The target was a DUF3828 domain-containing protein from Alphaproteobacteria, possibly a single domain of a longer chain. The site lay almost entirely in its loops, and the binder was a nanobody of 116 residues. Every structure and outcome here was computed, and none was tested by experiment.

Target sequence: MAPTETPKAYIERVFASYHSPSFNSLDHPGRYFAPKLVAAIAEDARLAGGEVGYLDGDPVCQCQDPAGLHAIVRQVTQQGRDAAKVRVSIAFTGEKPRTATFTLVRTKGGWRIADVSSSGEPSLLTALQTSNRKRAGKK

Starting nanobody: QVQLVESGGGLVRTGGSLRLSCAASGSILRLNDVKWYRQAPGLQREWIATINRRRPNSYASSVEGRFTGSRENEETVYLYLNNLEPEDTAVYYCEVYVWRSRVRYWGQGTQVTVSS

Here is the predicted structure of the unmutated complex.
């Protein structure tokens, strides 16, 4: 049975995970990201060879350090039962907020993040795929 | 062992300028955002700036327009302090949180003293 969680409730629950100081969305990407994005994240890590790759932070919190994180859902745009976009204002204590939009797809296991849009990066998935192709081509 | 070392503090008159440095060996500064804090006597440590790797830098409202961060080489991050006032007197610290390992490093601090 698929969960009946709303897109807003799902994003709020994911952001609530940062109350744990050790939480990082990239530790178990399949729990949070849809398969194409999981594959792009995994390839970025493989090409990086244990160093920092294209991803230099946690794409959910838009941060390296989640301390002081404060997230507010600003807009939900749902397209039918199985797709939504959720725009989130992300702030850290004392810092100006930033905005990210999460493209969600519903799977049998619930909602998953299929893509992330942020200032200067309209698609994390596309950015990862482009970077992966270029880096794999530098043989 | 990673070491963050601040330098460039000193005594300066109101209206003066200083350049603080945060230095580390290896790639830690190149790969990570660097935060600056300050602590005046009797007060809690205050965040003042984040020198981002790729995003524009951010500043606390108390210093915006007067302080500017810069990444001029791979081993050093600078904080330029302009139009200094006595209220800027504090020990200034740099800090790095390495997100892959979840380890936080602090420098030992550099004293800035602004006289009338």
């Amino acid at each position: 049975m698929a969960p009946t969680e709303t897109p807003k409730a799902y994003i709020e629950r994911v952001f609530a995970s940062y109350h744990s100081p050790s939480f990082n969305s990239l530790d178990h990407p399949g729990r949070y990201f849809a398969p194409k994005l999981v594959a792009a994240i995994a390839e970025d890590a493989r090409l990086a060879g244990g160093e920092v790759g294209y991803l230099d932070g946690d794409p959910v919190c838009q941060c390296q350090d989640p301390a002081g994180l404060h997230a507010i859902v600003r807009q939900v745009t749902q397209q039918g039962r199985d797709a939504a976009k959720v725009r989130v204002s992300i702030a850290f204590t004392g810092e100006k907020p930033r905005t990210a939009t999460f493209t969600l797809v519903r799977t049998k296991g619930g909602w998953r993040i299929a893509d992330v849009s942020s200032s200067g990066e309209p698609s994390l998935l596309t950015a990862l795929q482009t970077s992966n192709r270029k880096r794999a081509g530098k043989k | 062992q990673v070491q963050l070392v601040e330098s460039g503090g000193g005594l300066v008159r109101t209206g003066g300028s200083l350049r603080l440095s945060c230095a580390a060996s290896g790639s830690i500064l190149r790969l990570n955002d660097v935060k600056w804090y300050r602590q005046a006597p009797g007060l809690q440590r205050e965040w003042i700036a984040t020198i981002n790797r790729r995003r524009p830098n951010s500043y606390a409202s108390s210093v915006e327009g007067r302080f500017t961060g810069s990444r001029e080489n791979e081993e050093t991050v600078y904080l330029y302090l302009n139009n200094l006032e006595p209220e800027d007197t504090a020990v200034y610290y740099c800090e790095v949180y390495v997100w892959r390992s979840r380890v936080r490093y602090w420098g030992q601090g550099t004293q800035v003293t602004v006289s009338s």

Numbering runs sequentially along each chain rather than following an antibody scheme. The target's site took in Pro21 to Asp27, Gly50 to Asp58, Gln62 to Ala67, Thr93 to Lys96, and Arg98 on a strand. Each mutant was made from, and compared with, the best design so far, called the template.

The first mutant, W99H in CDR3, was predicted to be harmful. Trp99 had rested against the target's Leu26, Asp56, Gly57 and Gln64 and hydrogen bonded to the Asp56 backbone. Histidine bonded to Asn24 and the Gln64 backbone and touched Asp58, but left Leu26 and Asp56. The new bonds apparently could not make up for losing a large, mostly nonpolar ring.

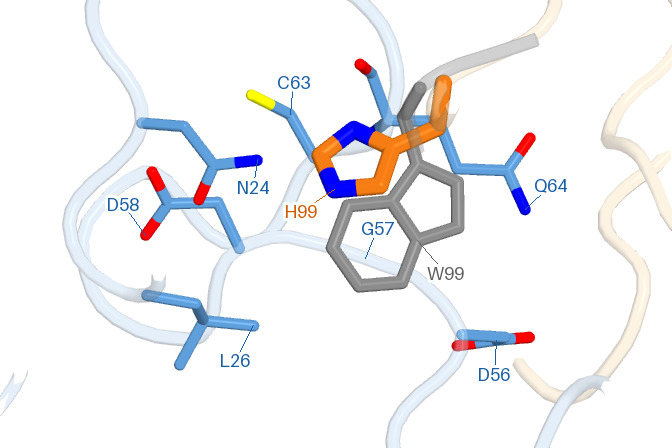
W99H, with the old side chain in gray, the new one in orange, and target residues including Asn24, Leu26, Asp56 and Gln64 in blue. The close-ups each come from a single predicted structure, whose polar contacts are dashed; the text follows the consensus of the predictions, so the two can differ.

With R54N+Y97E, predicted affinity decreased sharply. Arg54 in CDR2 had formed a salt bridge with the target's Asp56 and a hydrogen bond to its Tyr54 backbone, while Tyr97 in CDR3 had lain against Gln64 and Asp65. The mutant could not be placed reliably, so its contacts were unknown. Removing a positive charge and adding a negative one beside target aspartates could both have contributed.

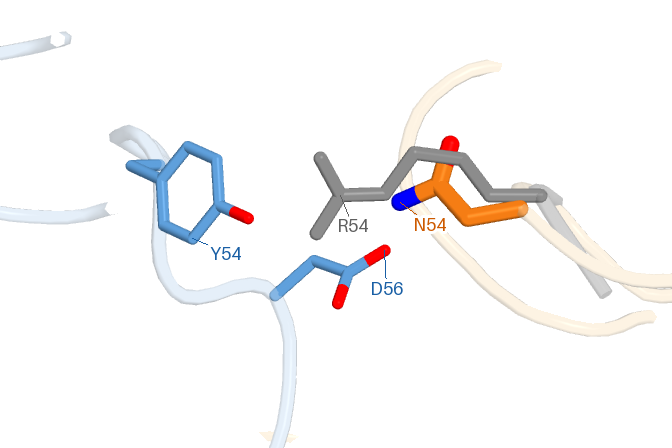
R54N, overlaid on the template's pose, with the target's Tyr54 and Asp56.

R104Y ranked lower. This CDR3 arginine had made a salt bridge with the target's Asp65, and tyrosine replaced it with a hydrogen bond and close contact. The exchange suggested that the carboxylate was better served by a charged partner.

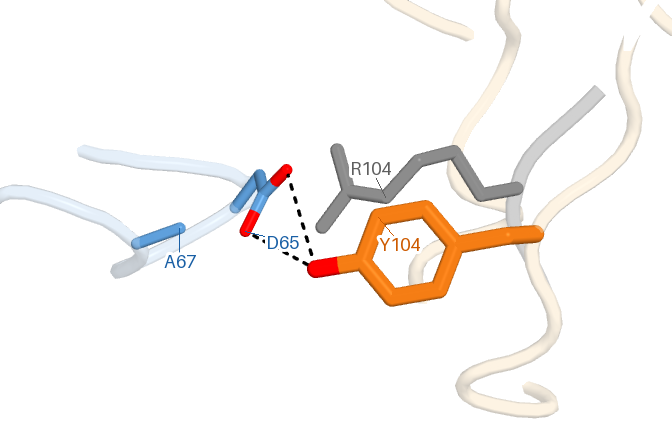
R104Y beside the target's Asp65 and Ala67.

N32Q, in CDR1, outperformed the template in silico and was carried forward. Both amides only grazed the target's Gln64. Elsewhere, the binder's Arg55 settled against the target's Arg98, but the contacts offered no clear explanation for the gain.

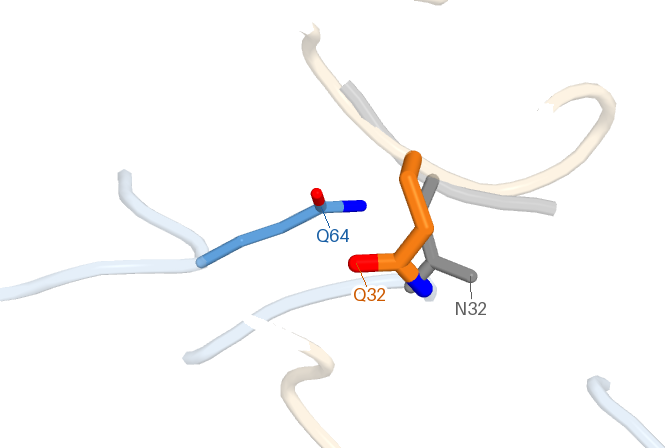
N32Q near the target's Gln64.

L31D+R100L was predicted to be beneficial and became the template. In CDR1, Asp31 kept the leucine's contact with the target's Val52 and its backbone hydrogen bond to Gln64. In CDR3, Arg100 had only skimmed the target's Gly50 to Gly53, whereas leucine fitted against Glu51 and Val52. A compact hydrophobic group plausibly suited the valine, though neither edit was tested alone.

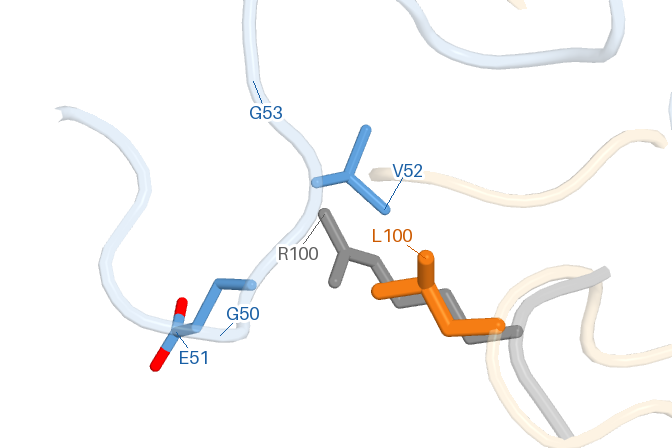
R100L along the target's Gly50, Glu51, Val52 and Gly53.

D33N+R55Y was predicted to be neutral, so the template stayed. Asn33 in CDR1 kept the backbone bond to the target's Gln64 but fitted less closely against it. Tyr55 in CDR2 stayed against the target's Arg98, removed the pairing of like charges there, and hydrogen bonded to Gln62. The binder's Arg54 gained a salt bridge to Glu121 and lost its bond to the Tyr54 backbone. Gains and losses may have cancelled.

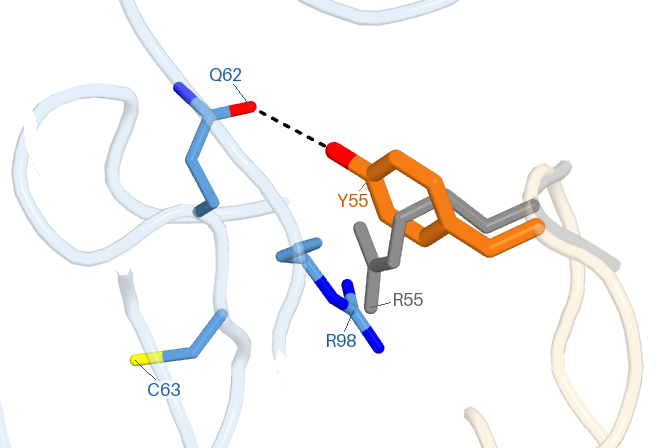
R55Y with the target's Gln62, Cys63 and Arg98.

S58G was predicted to be harmless but brought no gain, and was not kept. The CDR2 serine had hydrogen bonded to the target's Glu95, and glycine made no lasting contact. That bond seemed dispensable, perhaps because the binder's Thr50 could serve the same glutamate.

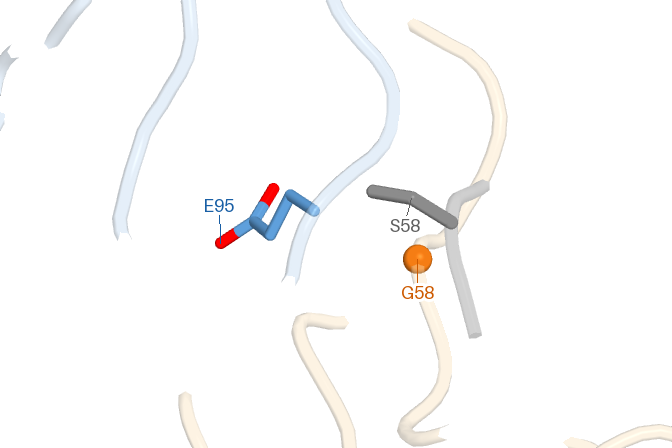
S58G next to the target's Glu95.

Q32K+R102S underperformed in silico. Lys32, like the glutamine, only brushed the target's Val52 and Gln64. In CDR3, Ser102 preserved the arginine's hydrogen bond to the target's Ser22 backbone but gave up its contact with Asn24 and its salt bridge with Asp27. The binder's Leu100 also came away from Glu51 and Val52. Either edit could have been responsible.

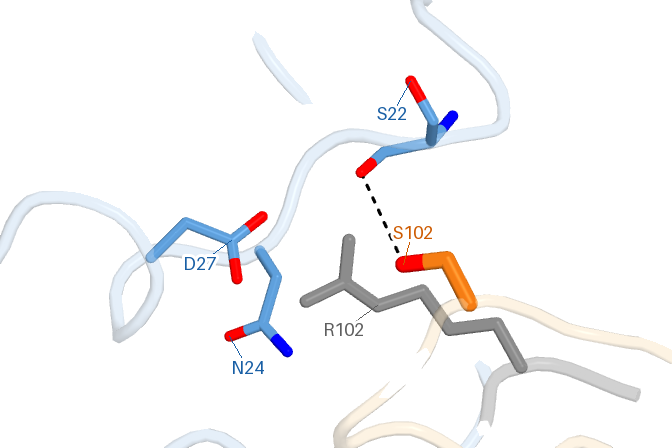
R102S with the target's Ser22, Asn24 and Asp27.

E95I+Y97H was predicted to be deleterious. The binder's own Glu95, in CDR3, had sat near the like-charged Asp65 of the target, and isoleucine made no stable contact. His97 still lay against Gln64 and Asp65 and added a bond to the Gln64 backbone. However, the binder's Lys35 lost its salt bridge to Asp65, and Thr50 and Ser58 lost their bonds to the target's Glu95. Disturbing this polar network may have cost more than relieving the repulsion gained.

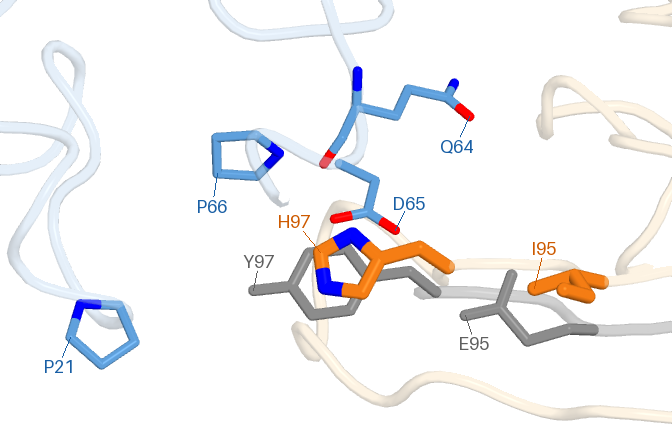
Y97H and E95I with the target's Pro21, Gln64, Asp65 and Pro66.

Predicted affinity increased with N52Y+W99F, which became the template. Asn52 in CDR2 had made no consistent contact, but tyrosine reached the target's Glu95 and Arg98, hydrogen bonding to both and lying against the arginine. Phe99 gave up the target's Leu26 and Leu55, kept Asp56, Gly57 and Gln64, and added Asp58. The tyrosine's new contacts were an attractive explanation, but the credit could not be divided.

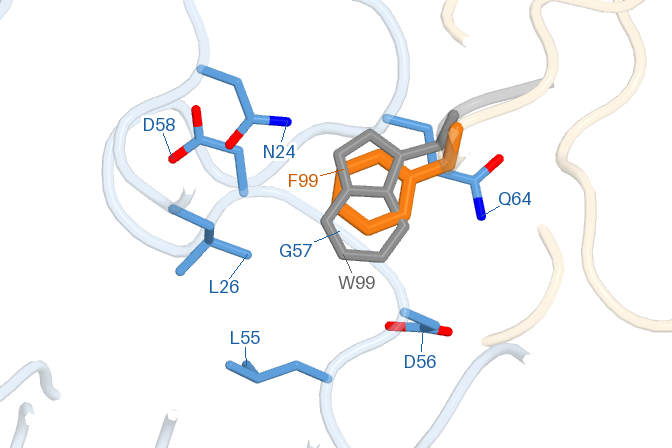
W99F among target residues including Leu26, Asp56, Gly57, Asp58 and Gln64.

Y97I ranked far lower. Isoleucine kept the tyrosine's contact with the target's Asp65 but lost Gln64, and the binder's Phe99 lost Asp58. This single edit suggested that a flat ring spanned the Gln64 and Asp65 pair in a way that a branched aliphatic group could not.

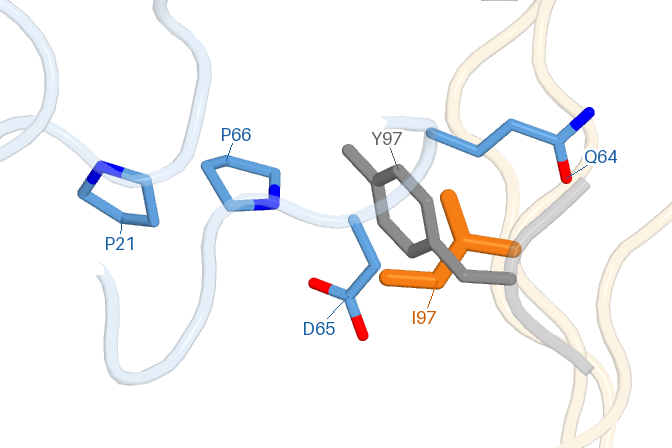
Y97I with the target's Pro21, Gln64, Asp65 and Pro66.

Q32R was predicted to be harmful. Arginine made only glancing contact with the target's Val52 and Gln64, much as glutamine had with Gln64. The binder's Leu100 lost Glu51, as it had in the Lys32 mutant, so a long positive side chain here may have unsettled CDR3 indirectly.

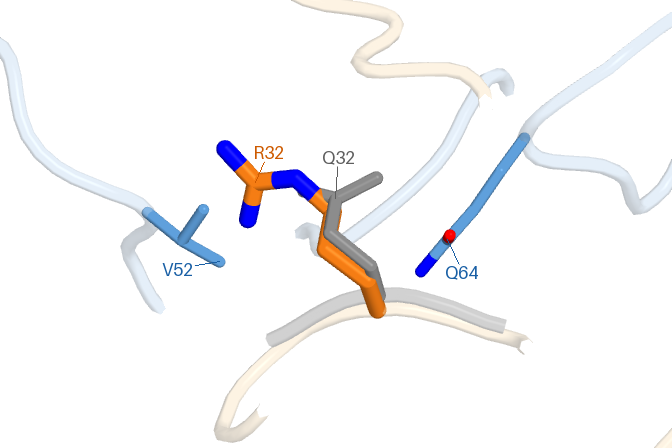
Q32R near the target's Val52 and Gln64.

Y52W+S58D underperformed the template in silico. Tryptophan stayed against the target's Arg98 but lost both of the tyrosine's hydrogen bonds. Asp58 of the binder lost the serine's bond to the target's Glu95 and brought a negative charge to that region. The binder's Lys35 also shifted its salt bridge from Asp65 to Glu95. Since Ser58 had been expendable earlier, the missing tyrosine hydroxyl or the added charge seemed the likelier cause.

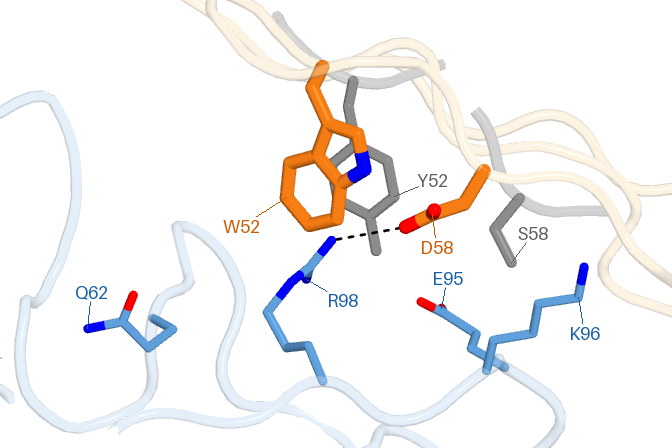
Y52W and S58D with the target's Gln62, Glu95, Lys96 and Arg98.

R55M+Y97N was predicted to be strongly deleterious. Met55 kept contact with the target's Arg98 without the like charge. Asn97 hydrogen bonded to Asp65 but lost Gln64, and the binder's Tyr52, Phe99 and Arg102 each lost a contact. The resemblance to Y97I pointed toward the missing ring, although a contribution from methionine could not be excluded.

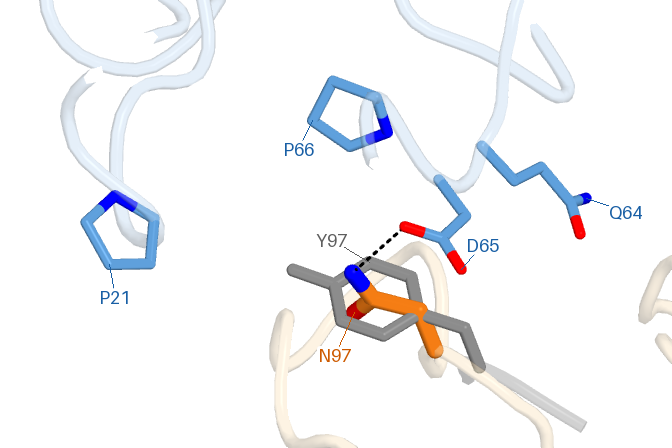
Y97N with the target's Pro21, Gln64, Asp65 and Pro66.

For E95M+L100E, predicted affinity decreased steeply. Met95 removed the like charge near the target's Asp65 but scarcely reached it. Glu100 lost the leucine's hold on Glu51 and Val52, plausibly because an acid was unwelcome beside a glutamate and a valine. The binder's Asp33 also loosened against Gln64. The two edits could not be separated.

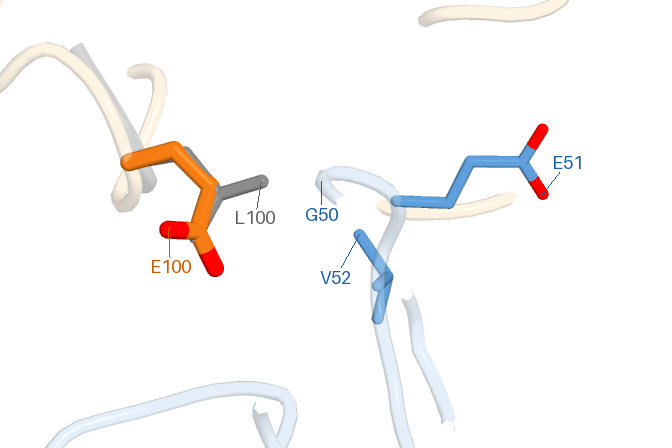
L100E beside the target's Gly50, Glu51 and Val52.

The best design overall was therefore the template carrying L31D+N32Q+N52Y+W99F+R100L. It ranked far higher than the starting nanobody, and its interface was predicted with confidence.

Final nanobody: QVQLVESGGGLVRTGGSLRLSCAASGSILRDQDVKWYRQAPGLQREWIATIYRRRPNSYASSVEGRFTGSRENEETVYLYLNNLEPEDTAVYYCEVYVFLSRVRYWGQGTQVTVSS

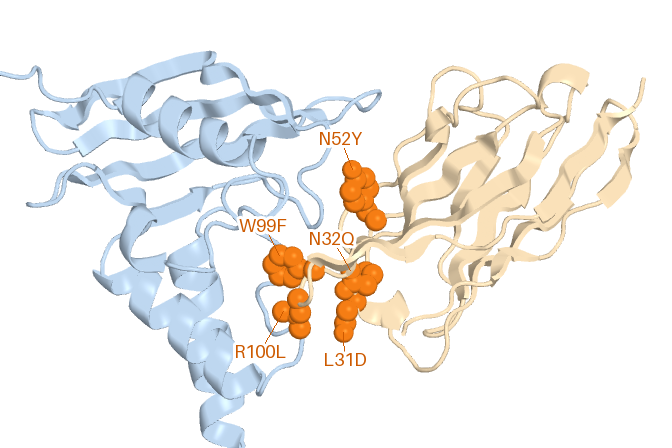
The final complex, with the target in pale blue, the binder in pale orange, and side chains that differ from the start as orange spheres.

The predictions favored a binder that covered the target's Gln64 and Asp65 with an aromatic ring. Tyrosine at binder position 97 filled that role, and every mutant that replaced it ranked lower, drastically so when no ring remained. Beside it, the favored designs had phenylalanine or tryptophan at 99 over the target's Asp56 and Gly57, leucine at 100 against Glu51 and Val52, and tyrosine at 52 linking Glu95 and Arg98. The backbones of binder residues 31 and 33 bonded to Gln64, and glutamine was the preferred side chain between them.

The target's aspartates were met by positive charges in the best model: Arg53 and Arg54 at Asp56, Lys35 and Arg104 at Asp65, and Arg102 at Asp27. Of these, only Arg104 was tested alone. The predictions argued against histidine at 99, tyrosine at 104 and a long basic residue at 32, and, less directly, against acids at 58, 97 or 100. Removing like charges at binder positions 55 and 95 never brought a predicted gain, though those edits always came paired with another.